Researcher: The target is bacterial D-aminoacyl-tRNA deacylase: MKVVIQRVRSANVAVDEQIVSEIGNGIVLLWGVKKGDSFEDADNIINKIGNLRIFSDDSNKMNKSIKEIEGEILLVSQFTLLANTSKGNRPSFIDAETPDLAAEMIKYCANKLSKFSTVKEGIFGANMKVSIENDGPVTIVLESENGKLQN

The starting design is an 80-residue minibinder: GRHITPKELRPVVPYAAEYIQGKLDIDVDIREEGDYVVVRYKDKKGNPKEKRIPKEDIYRNFPEFALLIDFLLRLVEADQ

Backbone model:
């Protein structure tokens, strides 16, 4: 399971030129589901996301979690994070989970994340325009495999 | 129950093409042509294939994008 976290002042998802989801201060999660990913892999990443201290405190130091600032989450499925380019310049996504199981996992992740933050979602299976005002910038990659956080 | 609408079909088609092309590592073209979604690719032997799916069948049979994309993936995969 591979997830890119971007700290944002604002972000949105548009489909066919219409905004379907929008957040203020918080994070964008670009979420890639790999074949064989488990709910334990998701839970590892979700727990880390809820506790990462990447938001400024009153002294302008990164000491607060998304929970502490009451930040919003924009959750976007992103199978292209699983790109393999080792064989050529066309990305292979052979390791990406099937659409049905990936959609199920994204629903699970959204539900679990909603326990500590307001969660807004993209549209699984649609071409999306994702607008991101990265704040910092701050971008963090998390991976979990076989029930074990890799980084 | 819930059904994919004509408006929703438009953003799904390019997503499906990108996903299936990358999943199977072949060239796949998917577009709306009149009352059909048309899937074009080459089979294992390199012969051109065309599958025409009536949009009406999509609206009646697929409540979610993931199920439609899985159907289209299996359709192309069967010729590989």
């Amino acid at each position: 399971m591979k997830v890119v976290i971007q700290r944002v002042r604002s972000a949105n998802v548009a489909v066919d030129e219409q905004i379907v989801s929008e957040i203020g201060n918080g994070i964008v999660l670009l979420w890639g589901v790999k074949k064989g990913d488990s709910f334990e892999d998701a839970d590892n990443i979700i727990n880390k996301i809820g506790n990462l201290r990447i938001f400024s405190d009153d002294s302008n130091k990164m000491n607060k979690s998304i929970k502490e600032i009451e930040g919003e989450i924009l959750l976007v499925s992103q199978f292209t994070l699983l790109a393999n380019t080792s064989k050529g310049n066309r990305p292979s996504f052979i390791d990406a989970e099937t659409p049905d199981l990936a959609a199920e996992m994204i629903k699970y992740c959204a539900n679990k994340l909603s326990k500590f933050s307001t969660v807004k979602e993209g549209i699984f299976g649609a071409n999306m325009k994702v607008s991101i005002e990265n704040d910092g910038p701050v971008t963090i990659v998390l991976e979990s495999e076989n029930g074990k956080l890799q980084n | 129950g819930r059904h994919i609408t004509p408006k929703e079909l438009r953003p799904v088609v390019p997503y499906a093409a990108e996903y299936i092309q990358g999943k199977l590592d072949i060239d796949v073209d998917i577009r709306e042509e009149g009352d059909y979604v048309v899937v074009r690719y080459k089979d294992k032997k390199g012969n051109p294939k065309e599958k025409r799916i009536p949009k009406e069948d999509i609206y009646r049979n697929f409540p979610e994008f993931a199920l439609l994309i899985d159907f289209l993936l299996r359709l192309v995969e069967a010729d590989q």

How does it sit?

Modeller: The structures and binding outcomes here are all computed predictions, not measurements. The binder's first helix lies against target F79, the loop around F93 and the G125 to N127 loop. Its third helix meets target P99 and I123 to A126. This design is our initial baseline.

Researcher: Binder Y15 rests against target F79, G125 and A126. What does Y15I do?

Modeller: Predicted affinity falls. The mutant cannot be placed reliably, so its contacts are unknown. A short, branched side chain probably cannot cover the surface that the ring spans.

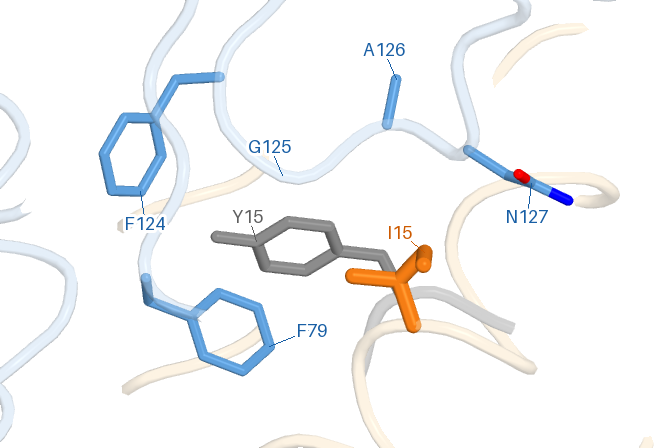
Y15I beside target F79 and F124 to N127, with the old side chain gray, the new one orange and target residues blue. These views use one predicted model apiece and draw its polar contacts as dashes; the description keeps to bonds found in a majority of the models.

Researcher: Binder Y19 touches target F79 and P99 and hydrogen-bonds to the E97 backbone. What about Y19F?

Modeller: Predicted affinity rises, and this mutant becomes the baseline. The ring keeps both packing partners without the hydrogen bond, suggesting that this spot prefers a purely nonpolar group. Elsewhere, binder P11 and Q21 gain contacts with target D16 and R90, respectively, and binder Y15 gains a backbone hydrogen bond to target N127.

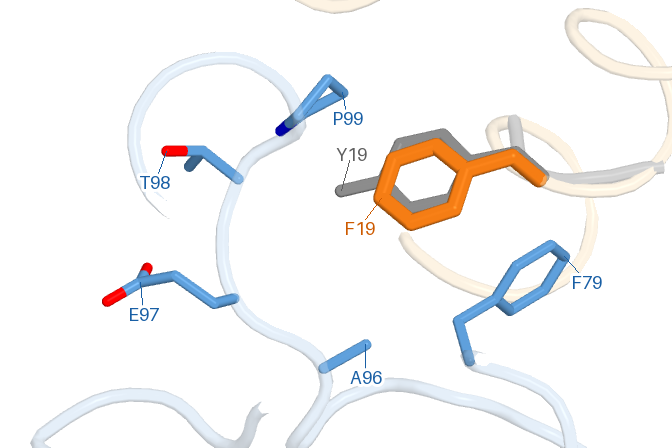
Y19F with target F79 and A96 to P99.

Researcher: In the third helix, binder F65 lies across target I123, G125 and A126. How does F65N fare?

Modeller: It brings a large rise in predicted affinity and joins Y19F in the baseline. N65 touches target G125 and hydrogen-bonds to the F124 backbone, while binder P11 loses its contact with target D16. A small amide probably suits this stretch of backbone, satisfying a polar group that a phenyl ring can only cover.

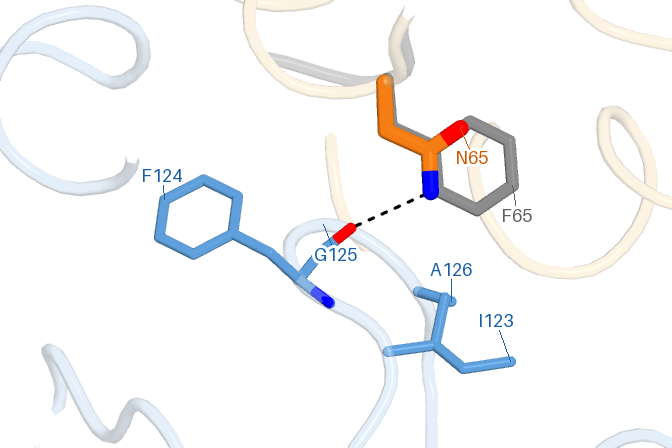
F65N with target I123 to A126.

Researcher: Binder Y15 now has its ring contacts plus that backbone bond to target N127. What happens with Y15F?

Modeller: Predicted affinity is about the same, so tyrosine stays. Phenylalanine keeps all those contacts. Taken with Y15I, this suggests that the ring matters and the hydroxyl adds little.

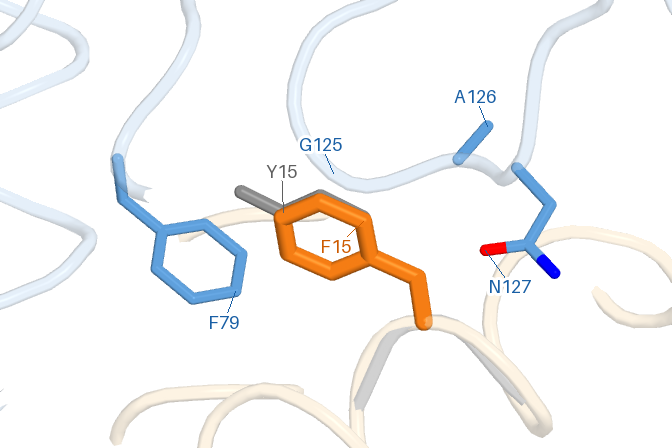
Y15F with target F79, G125, A126 and N127.

Researcher: Early in the first helix, binder K7 hydrogen-bonds to target Q18. And K7Y?

Modeller: That mutation lowers predicted affinity. Tyrosine loses the bond and only grazes target D16. The flexible lysine is probably better able to bring a donor to the target glutamine.

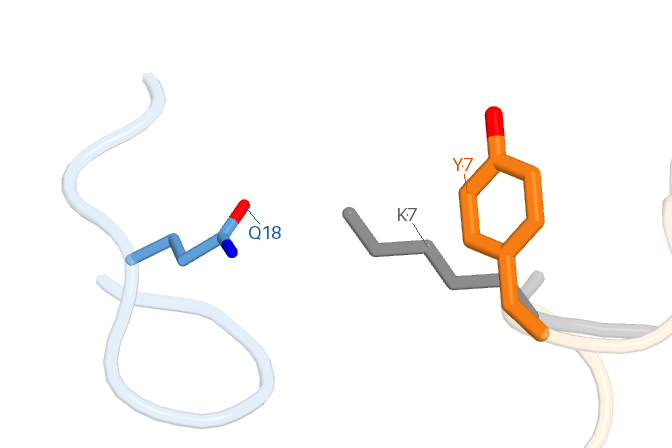
K7Y with target Q18.

Researcher: Binder G22 shares a backbone-to-backbone hydrogen bond with target F93. What does G22F do?

Modeller: Predicted affinity falls steeply. The new ring contacts target F79 and F93, and binder D25 gains a salt bridge to target R90. However, the backbone bond disappears, as does the packing of binder K23 against target I94. Glycine likely allows a close approach that a bulky side chain prevents.

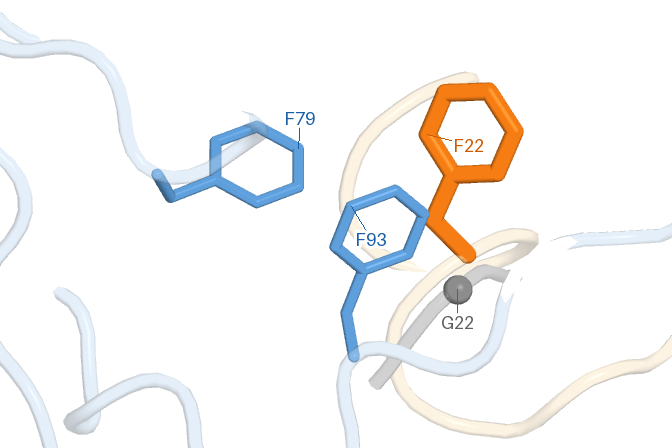
G22F with target F79 and F93.

Researcher: In the baseline, binder R10 only brushes target D16. How about R10K?

Modeller: There is no real change in predicted affinity, and arginine stays. Lysine makes equally marginal contact, so the choice of positive group seems unimportant.

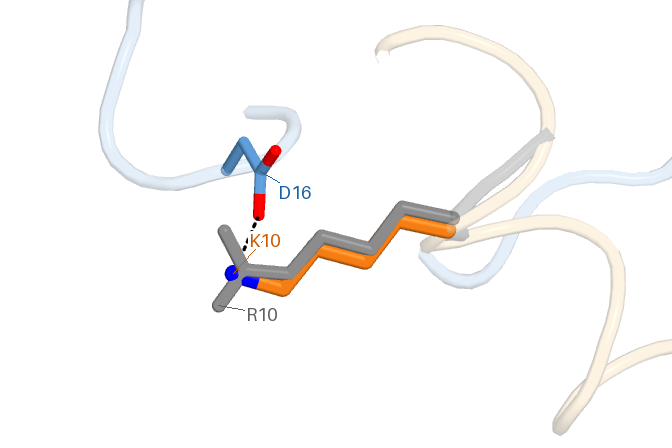
R10K with target D16.

Researcher: Binder F19 sits against target F79 and P99. What follows from F19L?

Modeller: A fall in predicted affinity. Leucine reaches both partners, but binder K23 and D70 stop packing against target I94 and P99, respectively. A broad, flat ring probably fills this nonpolar space better.

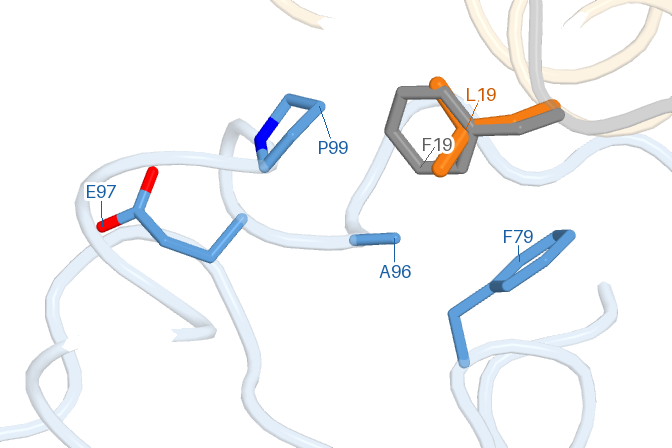
F19L with target F79, A96, E97 and P99.

Researcher: Binder V12, in the first helix, scarcely reaches target G125 and A126. What about V12L?

Modeller: Predicted affinity holds level, so valine remains. The longer leucine still only skims those residues, apparently burying little extra surface.

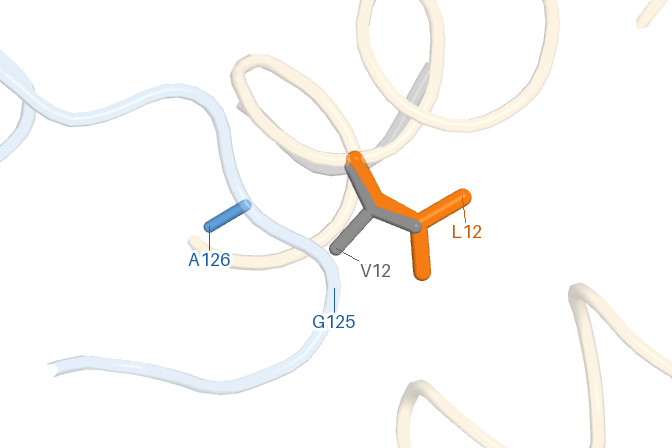
V12L with target G125 and A126.

Researcher: Binder D27, in a loop, forms a salt bridge with target R90. How does D27F compare?

Modeller: It leaves predicted affinity about where it is and is not kept. The ring makes only glancing contact with target R90. The lost bridge may be worth little because water competes for both charges.

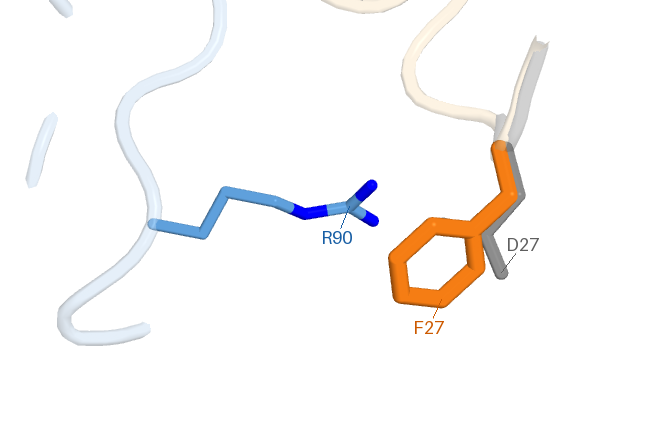
D27F with target R90.

Researcher: Binder K23 leans on target I94, hydrogen-bonds to the I94 and A96 backbones, and lies near positively charged target K35. What does K23R do?

Modeller: Predicted affinity hardly moves, and lysine stays. Arginine packs against target I94 and A96 but hydrogen-bonds only to A96, with the like charge still nearby. The added packing may offset the lost bond.

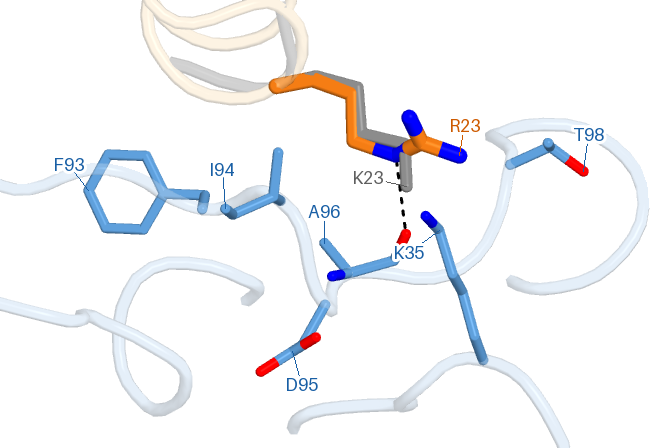
K23R with target K35, F93 to A96, and T98.

Researcher: Binder N65 bonds to the target F124 backbone and touches G125. What about N65Y?

Modeller: There is a large fall in predicted affinity. Tyrosine covers target I123, G125 and A126, as phenylalanine does, and loses the F124 bond. Binder P11 regains target D16, but binder Y15 loses its backbone bond to target N127. Both rings fare poorly here, suggesting that a compact hydrogen-bonding group matters more than coverage.

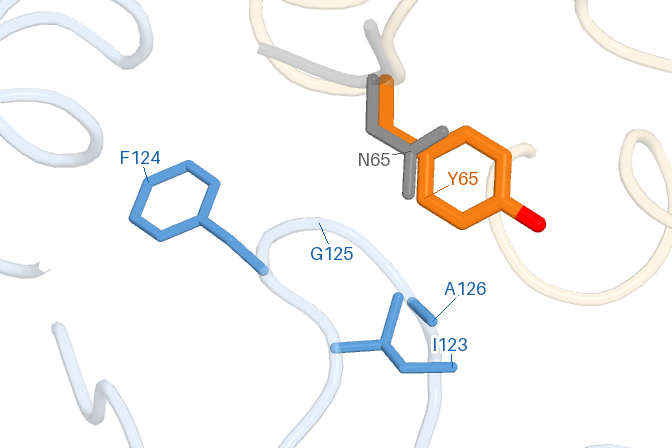
N65Y with target I123 to A126.

Researcher: R10E reverses the charge of binder R10, which has that faint contact with target D16. What happens?

Modeller: Predicted affinity is essentially unchanged, and the baseline stands. Glutamate puts a negative charge near target D16 at no evident cost. Together with R10K, that suggests this position contributes little.

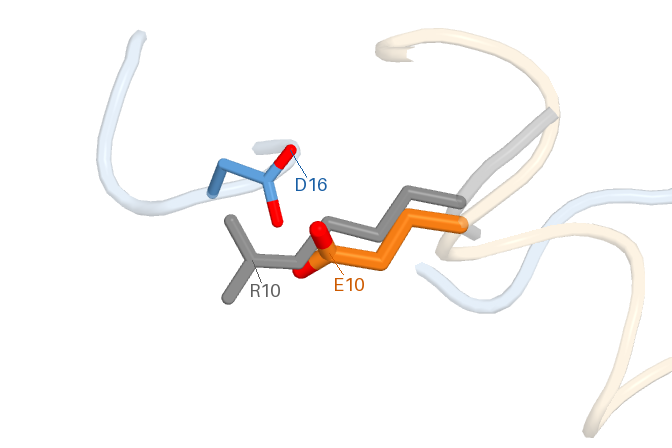
R10E with target D16.

Researcher: Binder E18, in the first helix, lightly touches target F79 and N127. And E18Q?

Modeller: Predicted affinity stays much the same, so glutamate remains. The neutral amide settles against target F79, but that contact apparently adds little.

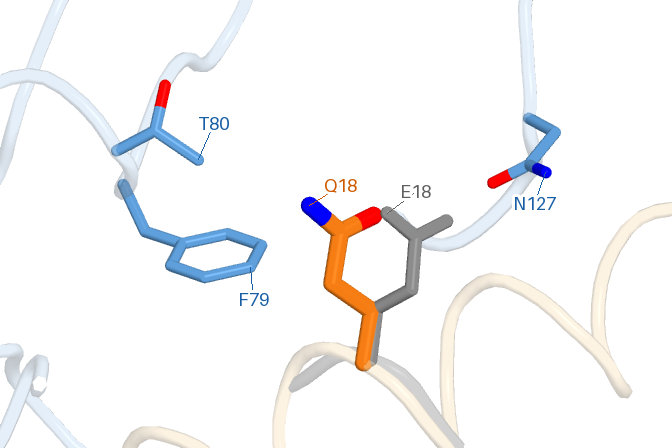
E18Q with target F79, T80 and N127.

Researcher: Binder D70, in the third helix, rests on target P99 near negatively charged D100. How does D70K fare?

Modeller: The mutant roughly matches the baseline in predicted affinity and is not carried forward. Lysine packs against target D100 and forms a salt bridge with it, but leaves P99. The gain and loss may cancel.

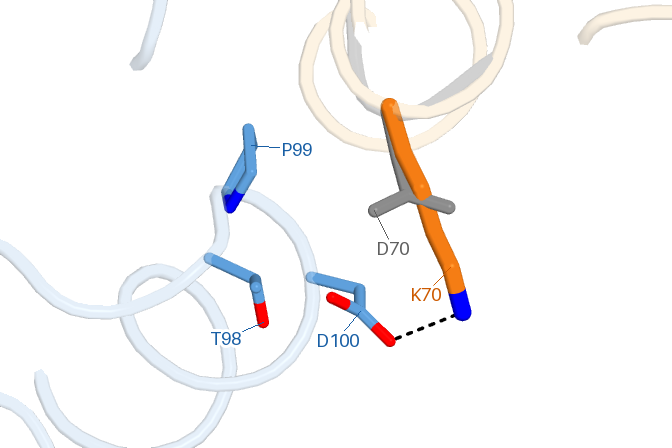
D70K with target T98, P99 and D100.

Researcher: Binder P14, in the first helix, sits against target N127. What does P14Q do?

Modeller: Predicted affinity falls. Glutamine still touches target N127, so the contacts do not explain it. Proline's rigidity may help shape this part of the binder.

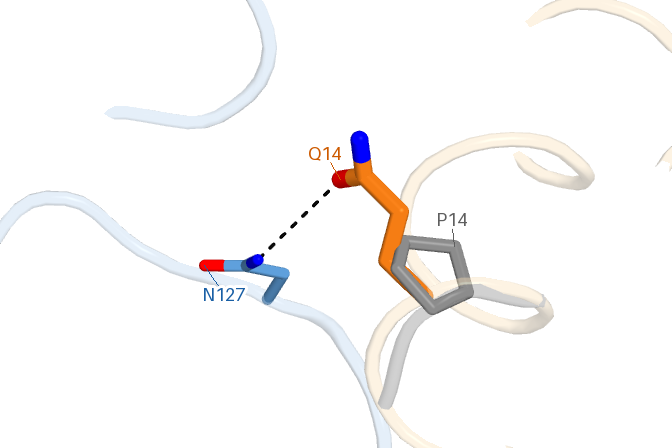
P14Q with target N127.

Researcher: Which design comes out best overall?

Modeller: Y19F+F65N, which has a confidently modelled interface and far higher predicted affinity than the start: GRHITPKELRPVVPYAAEFIQGKLDIDVDIREEGDYVVVRYKDKKGNPKEKRIPKEDIYRNFPENALLIDFLLRLVEADQ

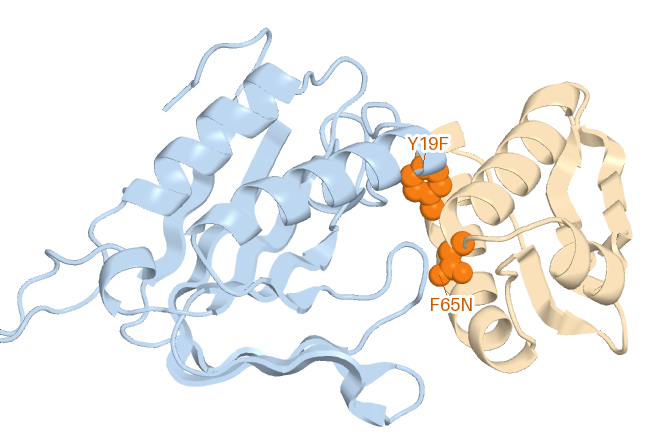
The whole final complex, with the target pale blue, the binder pale orange and the Y19F+F65N side chains as orange spheres.

Researcher: What does this target want from a binder?

Modeller: The predictions favor aromatic rings around target F79: tyrosine or phenylalanine at binder position 15, and phenylalanine at 19, which also meets target P99. They favor a close approach to the target backbone, with binder G22 bonding to target F93 and the small amide of binder N65 bonding to target F124. Binder K7, which reaches target Q18, and binder P14, beside target N127, are also preferred over their replacements.

They disfavor aromatic bulk at binder positions 22 and 65, and smaller aliphatic side chains at 15 and 19. The mutations at binder positions 10, 12, 18, 23, 27 and 70 make little predicted difference, even when they create or remove a salt bridge.